# Substitutions in an antibody Fv against a DUF4296 protein

The target was a DUF4296 domain-containing protein from Ekhidna.

Target sequence: MRSIFLTVLVIVCSCTGSNVPEDLINREKMVKVMTEIHLLESKISNLYLADGDSIQVVYDHYEKLLFQDLGITQDQYERSFNYYVDNPNEFEKIYTTVVDSLMEKEKRFK

Starting Fv, numbered sequentially along each chain: VH: QVQLVQSGSEVKKPGASVKVSCKASGYISRSAFISWVRQAPGQGLEWMGWIIYGSSKRKYGNNLQGRVTVTTDTSTATAYMEVRSLTSDDTAVYYCARQGVPPPGDLPDVWGQGTLVTVSS VL: DVVMTQSPLSLPVTLGQPASISCRSSQSLLSDNGNNYLNWFQQRPGQSPRRLIYKASNRDSGVPDRFSGSGSGTTFTLKISRVEAEDVGIYYCMQDFDTKYTFGQGTKVEIK

This is the structural model for those sequences.
């Protein structure tokens, strides 16, 4: 069973309202970051924890470590993610590349 | 599997506010969209807005005239929706939903059970 | 707002009979990347809605293969190849092409 999942809503809109953050994670690195987040979420979701509050604490701990390894901050990631959500064509490109990357990793581990 | 459990039904007077809670019984991704949808008696579905879980990023429907606020609290795995300045036209069942995502996430949507809000004088 | 118009609004069917529901949008739902952002939802009597189809033609996990979606741009169709008793309910199309979503009026499917 595939336990890897990515919660992404693709919104295609010509709406404005997105300013480019000065510390924007570029598309190529955003793909890497989001792929690693999805892998973390998959590992955490397979843990048998007493309740959702416990799983959130475990997730938050490992997310901080992941961001340190990637050389980014949570605030930087959030601003970048929100920017791409407001730019649906770019966001669609990012998430489809993330999906492809996850499928390739899944094949290698089988 | 995650479940969304909403707060109980409420009866309100015109001019009051109502705040509905939506608690998750499992992990919700920080990339997830939480939508709020209402349904007046005998009527169709009306989208009210969405919020990205754990974020301030949100959008609202035009027909709500700025009376709606949605928030999340990741420490309690709960989403909230508030409607201010209630009128009888706001009588409806209010649903929260974690939006589904396509493969490889392959997560179907998850809906709360609904919260009936009745506005009567 | 993107206006979504369904037809018919009421659809009586005989068990085992095919059913077809149309949805028309006031603007194209086709993205620059070739995806149609049109969803189909089912609401059984007394239940919360459930998504059946996303991106016009993709079935969600656990949705029976008798349900299929088709269409592009502004015109979309949901088909049930053979209606079963559990398919009674109201079906909604919904666009998420715009950041502000809109539903169609709904189509009530009932067994004759």
């Amino acid at each position: 069973m595939r336990s890897i999942f990515l919660t992404v809503l693709v919104i295609v809109c010509s709406c404005t309202g997105s300013n480019v953050p000065e510390d924007l994670i570029n598309r190529e690195k955003m793909v890497k970051v989001m792929t690693e987040i999805h892998l973390l979420e998959s590992k955490i979701s397979n843990l048998y924890l007493a309740d959702g509050d416990s799983i959130q604490v475990v997730y938050d701990h490992y997310e901080k470590l992941l961001f340190q390894d990637l050389g980014i901050t949570q605030d930087q990631y959030e601003r970048s993610f929100n920017y791409y959500v407001d730019n649906p064509n770019e966001f669609e490109k990012i998430y489809t590349t993330v999906v492809d990357s996850l499928m390739e990793k899944e094949k290698r581990f089988k | 599997q995650v479940q969304l459990v909403q707060s109980g039904s409420e009866v309100k007077k015109p001019g009051a506010s109502v705040k509905v809670s939506c608690k998750a019984s499992g992990y919700i991704s920080r990339s997830a969209f939480i939508s709020w949808v209402r349904q007046a008696p005998g009527q169709g579905l009306e989208w009210m807005g969405w919020i990205i879980y754990g974020s301030s990023k949100r959008k609202y429907g035009n027909n709500l005239q700025g009376r709606v606020t949605v928030t999340t609290d990741t420490s309690t795995a709960t989403a909230y929706m508030e409607v201010r300045s209630l009128t009888s036209d706001d009588t409806a069942v209010y649903y929260c939903a974690r939006q589904g995502v396509p493969p490889p996430g392959d997560l179907p949507d998850v809906w709360g059970q609904g919260t009936l809000v009745t506005v009567s004088s | 707002d993107v206006v979504m118009t369904q037809s018919p609004l009421s659809l009586p069917v005989t068990l085992g009979q095919p059913a077809s529901i149309s949805c028309r949008s006031s603007q194209s739902l086709l993205s620059d990347n070739g995806n149609n952002y049109l969803n189909w939802f089912q609401q059984r009597p007394g239940q919360s809605p459930r998504r059946l189809i996303y991106k016009a033609s993709n079935r969600d996990s656990g949705v029976p293969d008798r349900f299929s979606g088709s269409g592009s741009g502004t015109t979309f169709t949901l088909k049930i190849s053979r209606v079963e008793a559990e398919d009674v309910g109201i079906y909604y199309c919904m666009q998420d092409f715009d950041t502000k979503y809109t539903f169609g009026q709904g189509t009530k499917v009932e067994i004759k």

All structures and outcomes here were computed from models of the binding interface, rather than measured.

## Design 1: VH S31→T

VH S31→T was predicted to leave binding about the same. Serine and threonine both rested against target F81, so the extra methyl group apparently fitted without adding anything useful. The starting Fv remained the parent, the best design so far and the basis for the next.

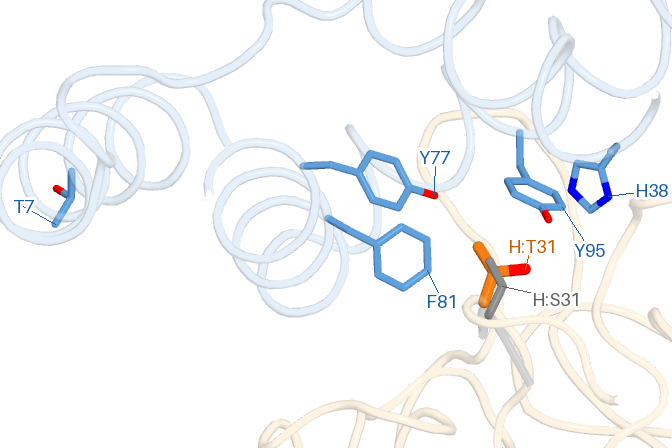
VH S31→T near target Y77, F81 and Y95, with the old side chain in gray, the new one in orange and target residues in blue. Dashes in these pictures mark polar contacts in a single prediction; the description keeps to bonds found in a majority of the models.

## Design 2: VH R30→N

With VH R30→N, the Fv was far less likely to bind, by the model. Arginine had formed a hydrogen bond to target Q56 and a salt bridge with target D60. Asparagine is shorter and uncharged, so lost reach and charge are a plausible cause, although the variant could not be placed reliably on the target. Arginine was kept.

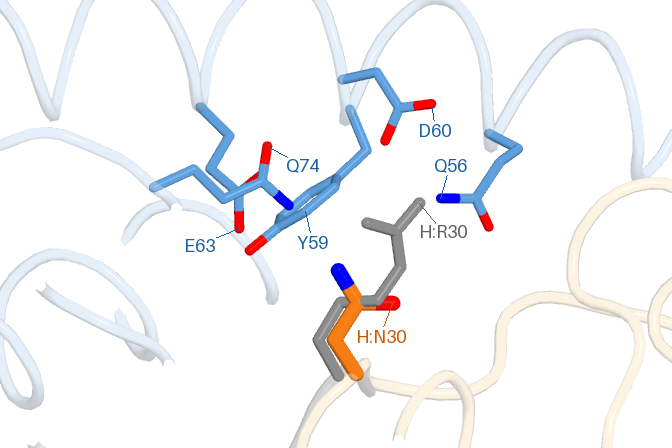
VH R30→N beside target Q56, Y59 and D60.

## Design 3: VH F33→L and VL S31→L

Together, VH F33→L and VL S31→L were strongly disfavored by the calculation. In the parent, VH F33 lay against target V85, and VL S31 made a hydrogen bond to target E92 that a leucine side chain cannot make. The variant had no trustworthy binding orientation, and the effects of the substitutions could not be separated. Both were dropped.

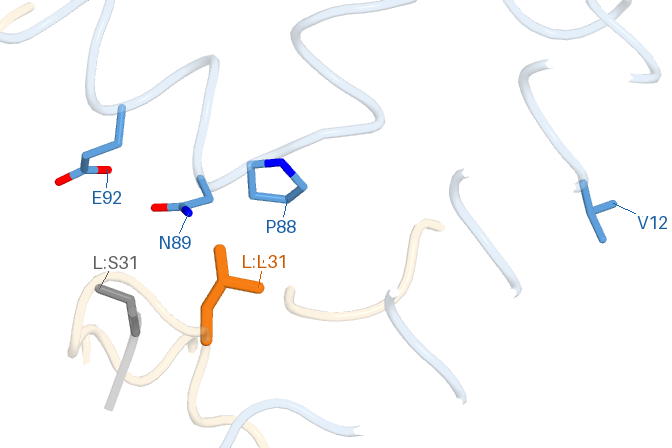
VL S31→L with target P88, N89 and E92.

## Design 4: VL N33→L

VL N33→L was predicted to improve binding. Asparagine had touched target E92 and hydrogen-bonded to it. Leucine gave up the bond but lay against both target E92 and K93, whose charged tips sit on hydrocarbon stems that can suit a nonpolar neighbor. That may explain the gain, although the Fv also shifted on the target and VL D32 lost its packing against target N89. This design became the parent.

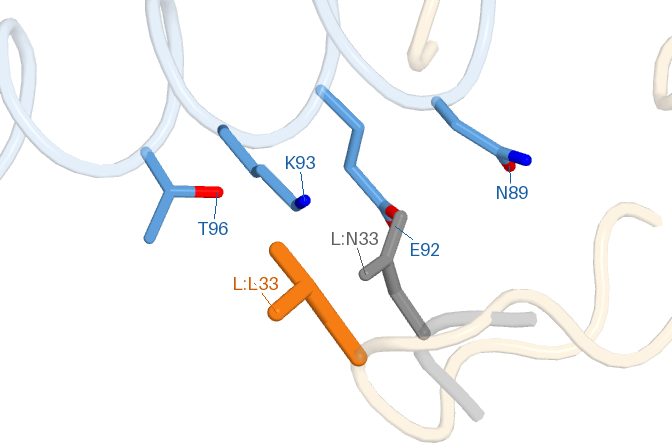
VL N33→L among target N89, E92, K93 and T96.

## Design 5: VL F97→L

The calculation was essentially indifferent to VL F97→L. Neither side chain at this CDR-L3 position held a consistent contact with the target in this comparison. VL D32 regained its packing against target N89, without evident benefit, and the parent stayed.

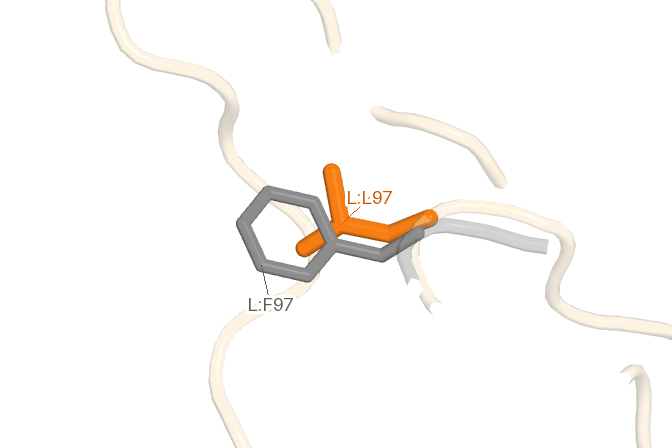
VL F97→L, with no target residue near enough to be drawn.

## Design 6: VH S29→I

The design carrying VH S29→I was expected to bind about as well as the parent. Isoleucine replaced serine's hydrogen bond to target E41 with packing. Elsewhere, VH Y27 and F33 lost contact with target Y59 and V85, respectively, while VL D32 settled against target N89 and K93. These changes may have offset one another. Serine was retained.

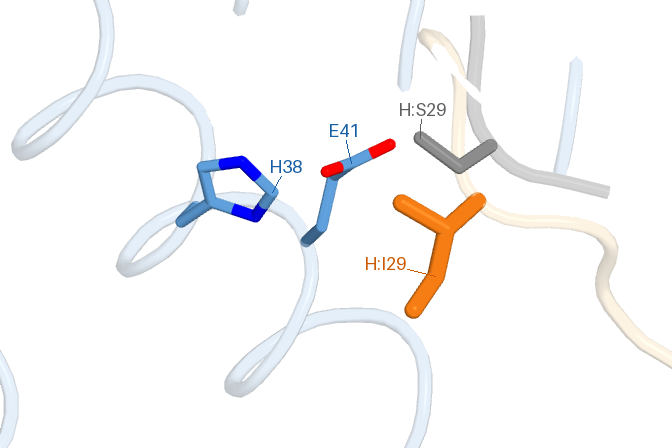
VH S29→I next to target H38 and E41.

## Design 7: VH S29→G and VH V101→I

Combining VH S29→G with VH V101→I was predicted to destabilize the complex. Glycine lost the hydrogen bond to target E41 and only grazed it. In CDR-H3, isoleucine reached target F91, whereas valine had merely brushed target Y95. VH R30 also exchanged its hydrogen bond to target Q56 for a salt bridge with target E63. A more flexible CDR-H1 may have outweighed the new packing, but neither substitution was tested alone. Neither was kept.

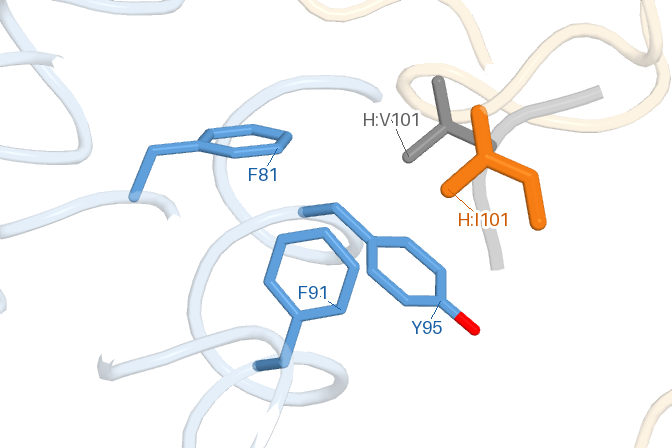
VH V101→I facing target F81, F91 and Y95.

## Design 8: VH S55→L and VH P104→L

VH S55→L with VH P104→L gave what was expected to be a stronger binder. In the parent, VH S55 only skimmed target E78 and N82, and VH P104 had no persistent contact. Now VH L55 in CDR-H2 nestled against target E78 and F81, while VH L104 and its neighbor P103 met target Y95. Covering aromatic surface with nonpolar side chains probably helped, though the credit cannot be divided. Both were carried forward in the new parent.

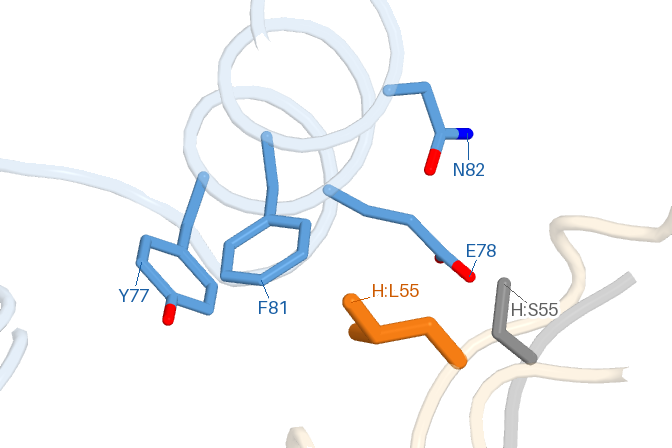
VH S55→L alongside target Y77, E78, F81 and N82.

## Design 9: VH W50→V and VL L33→R

The pairing of VH W50→V and VL L33→R was predicted to impair binding. The small valine did not maintain tryptophan's contact with target V85. Arginine lay against target E92 and T96 instead of E92 and K93, and VL D32 lost a salt bridge with that lysine. Either reduced packing or a positive charge near target K93 could have been responsible. The parent was unchanged.

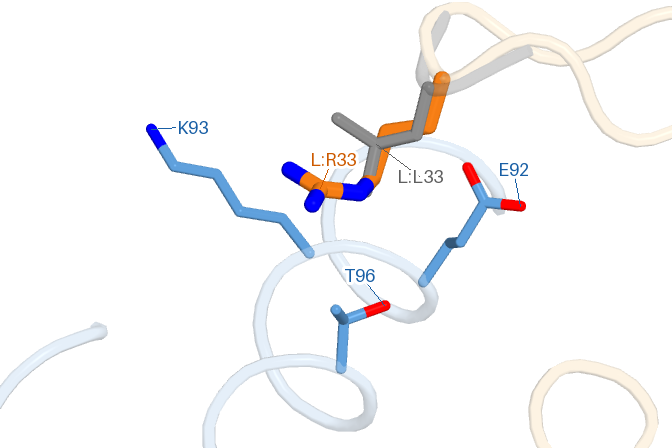
VL L33→R near target E92, K93 and T96.

## Design 10: VL S31→K

By the model, VL S31→K made the Fv less likely to bind. Serine had hydrogen-bonded to target E92, whereas lysine leaned on it without forming a salt bridge. The backbone hydrogen bond between VL D32 and target N89 also disappeared, and new packing elsewhere, on target T96 and V99, did not compensate. A well-placed hydroxyl seemed to matter more than an opposite charge, and serine stayed.

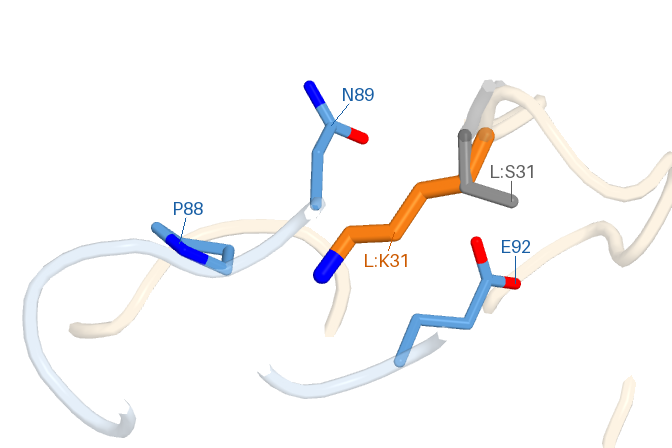
VL S31→K beside target P88, N89 and E92.

## Design 11: VH S29→L

VH S29→L was disfavored by the calculation and was not kept. Leucine touched target E41 but could not supply serine's hydrogen bond. Isoleucine had lost the same bond without a net penalty in an earlier parent, so that loss alone does not explain the result. Side-chain shape or the different parent may have mattered.

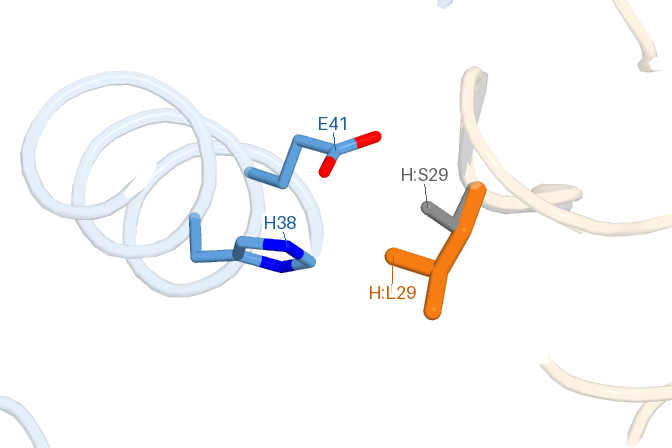
VH S29→L with target H38 and E41.

## Design 12: VH K59→Y

A weaker binder was expected from VH K59→Y. Lysine's salt bridge with target D86 gave way to a hydrogen bond and packing from the neutral tyrosine, probably a poorer match for a carboxylate. VL D32 also lost its salt bridge with target K93, which may have contributed. Lysine was retained.

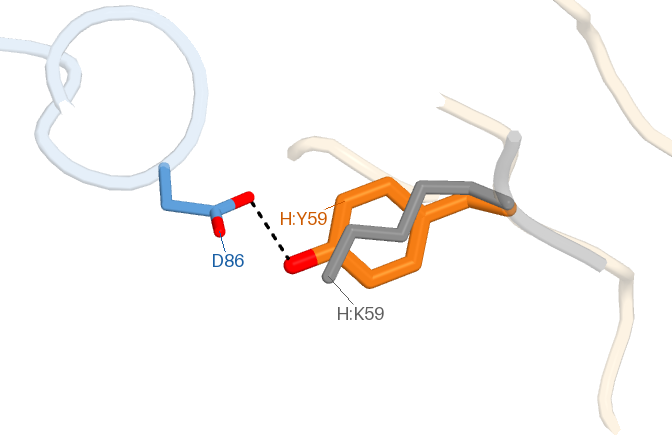
VH K59→Y next to target D86.

## Design 13: VL L33→T

VL L33→T was predicted to destabilize the complex. Threonine hydrogen-bonded to target E92, as the original asparagine had, but gave up leucine's contact with target K93. The adjacent VL D32 lost its salt bridge with target K93 and its backbone hydrogen bond to target N89. Packing across to the lysine thus appeared more valuable here than another polar bond, and leucine stayed.

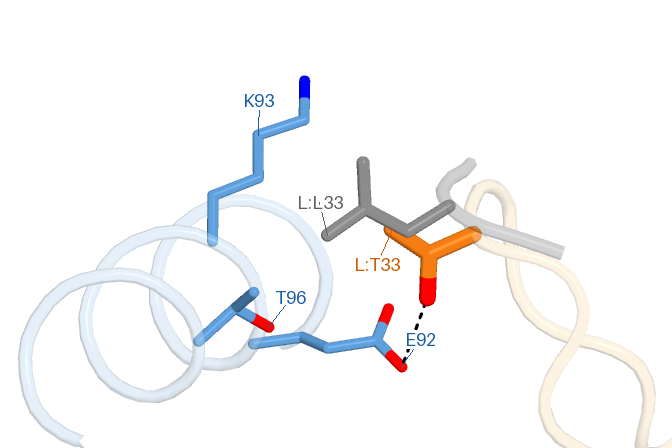
VL L33→T among target E92, K93 and T96.

## Design 14: VH V101→P

The calculation favored VH V101→P. Valine in this parent already lay against target F91 and Y95, and proline did the same, so the contacts do not explain the gain. Proline restricts the backbone and may have steadied CDR-H3 in a suitable shape. This design became the parent.

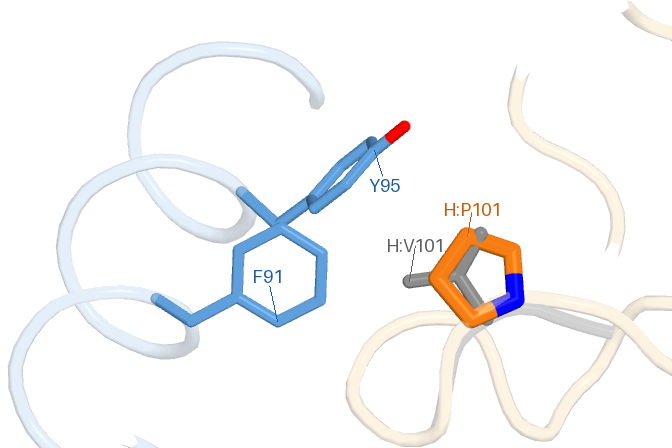
VH V101→P facing target F91 and Y95.

## Design 15: VH L55→R

Predicted binding was about the same after VH L55→R. Arginine formed salt bridges with target E63 and E78, and VH Y27 gained contact with target S45. However, leucine's packing against target F81 was lost, as was a backbone hydrogen bond between VH S56 and target E78. The trade appeared roughly even, and leucine was kept.

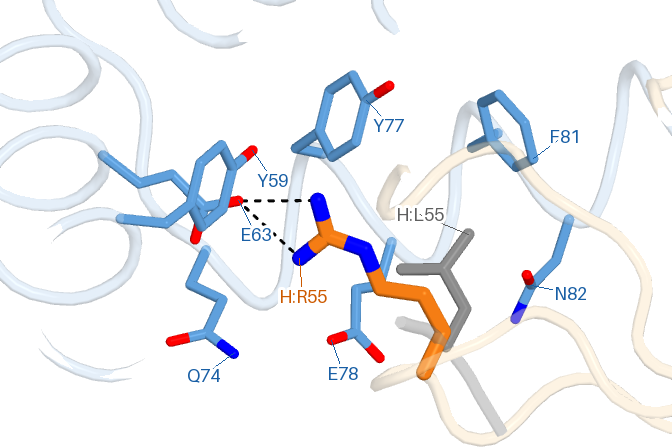
VH L55→R near target E63, E78 and F81.

## The resulting Fv

Design 14 was the best overall, carrying VH S55→L, VH V101→P, VH P104→L and VL N33→L. It was expected to be a far stronger binder than the starting Fv, and its interface was modelled with confidence.

Final sequence: VH: QVQLVQSGSEVKKPGASVKVSCKASGYISRSAFISWVRQAPGQGLEWMGWIIYGLSKRKYGNNLQGRVTVTTDTSTATAYMEVRSLTSDDTAVYYCARQGPPPLGDLPDVWGQGTLVTVSS VL: DVVMTQSPLSLPVTLGQPASISCRSSQSLLSDLGNNYLNWFQQRPGQSPRRLIYKASNRDSGVPDRFSGSGSGTTFTLKISRVEAEDVGIYYCMQDFDTKYTFGQGTKVEIK

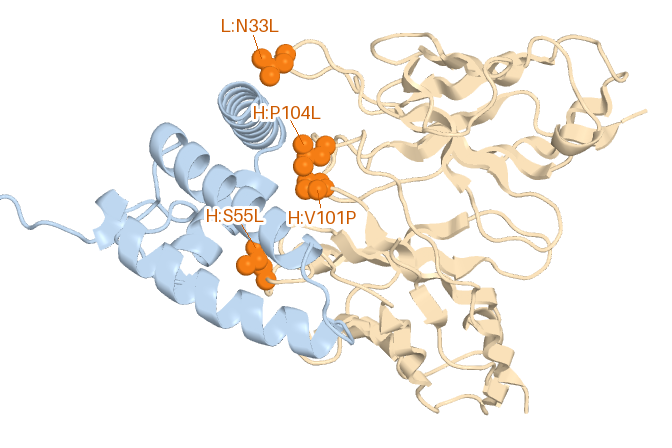
The whole final complex, with the target in pale blue, the Fv in pale orange and side chains that differ from the start as orange spheres.

## What this target wants from a binder

The predictions favored nonpolar side chains against the target's helices: VH L55 at target F81, VH P101 and L104 at the aromatic patch of target F91 and Y95, and VL L33 across target E92 and K93. VH W50 and I52 covered target V85. The VH leucines were introduced only as a pair, and arginine served about as well at VH position 55.

Around the target's acidic residues, the preferred design kept well-placed polar partners. Long, positive side chains paired VH R30 with target D60, and VH K57 and K59 with target D86. Neutral hydrogen-bond donors met target E41 (VH Y27 and S29) and target E92 (VL S31, N35 and Y37).

The calculations argued against replacing VH R30 with asparagine or VH K59 with tyrosine, putting lysine at VL position 31, or using a small polar residue at VL position 33. VH position 29 tolerated isoleucine, but leucine there was disfavored. Extra hydrogen bonds or salt bridges did not improve predicted binding when they came at the cost of existing packing.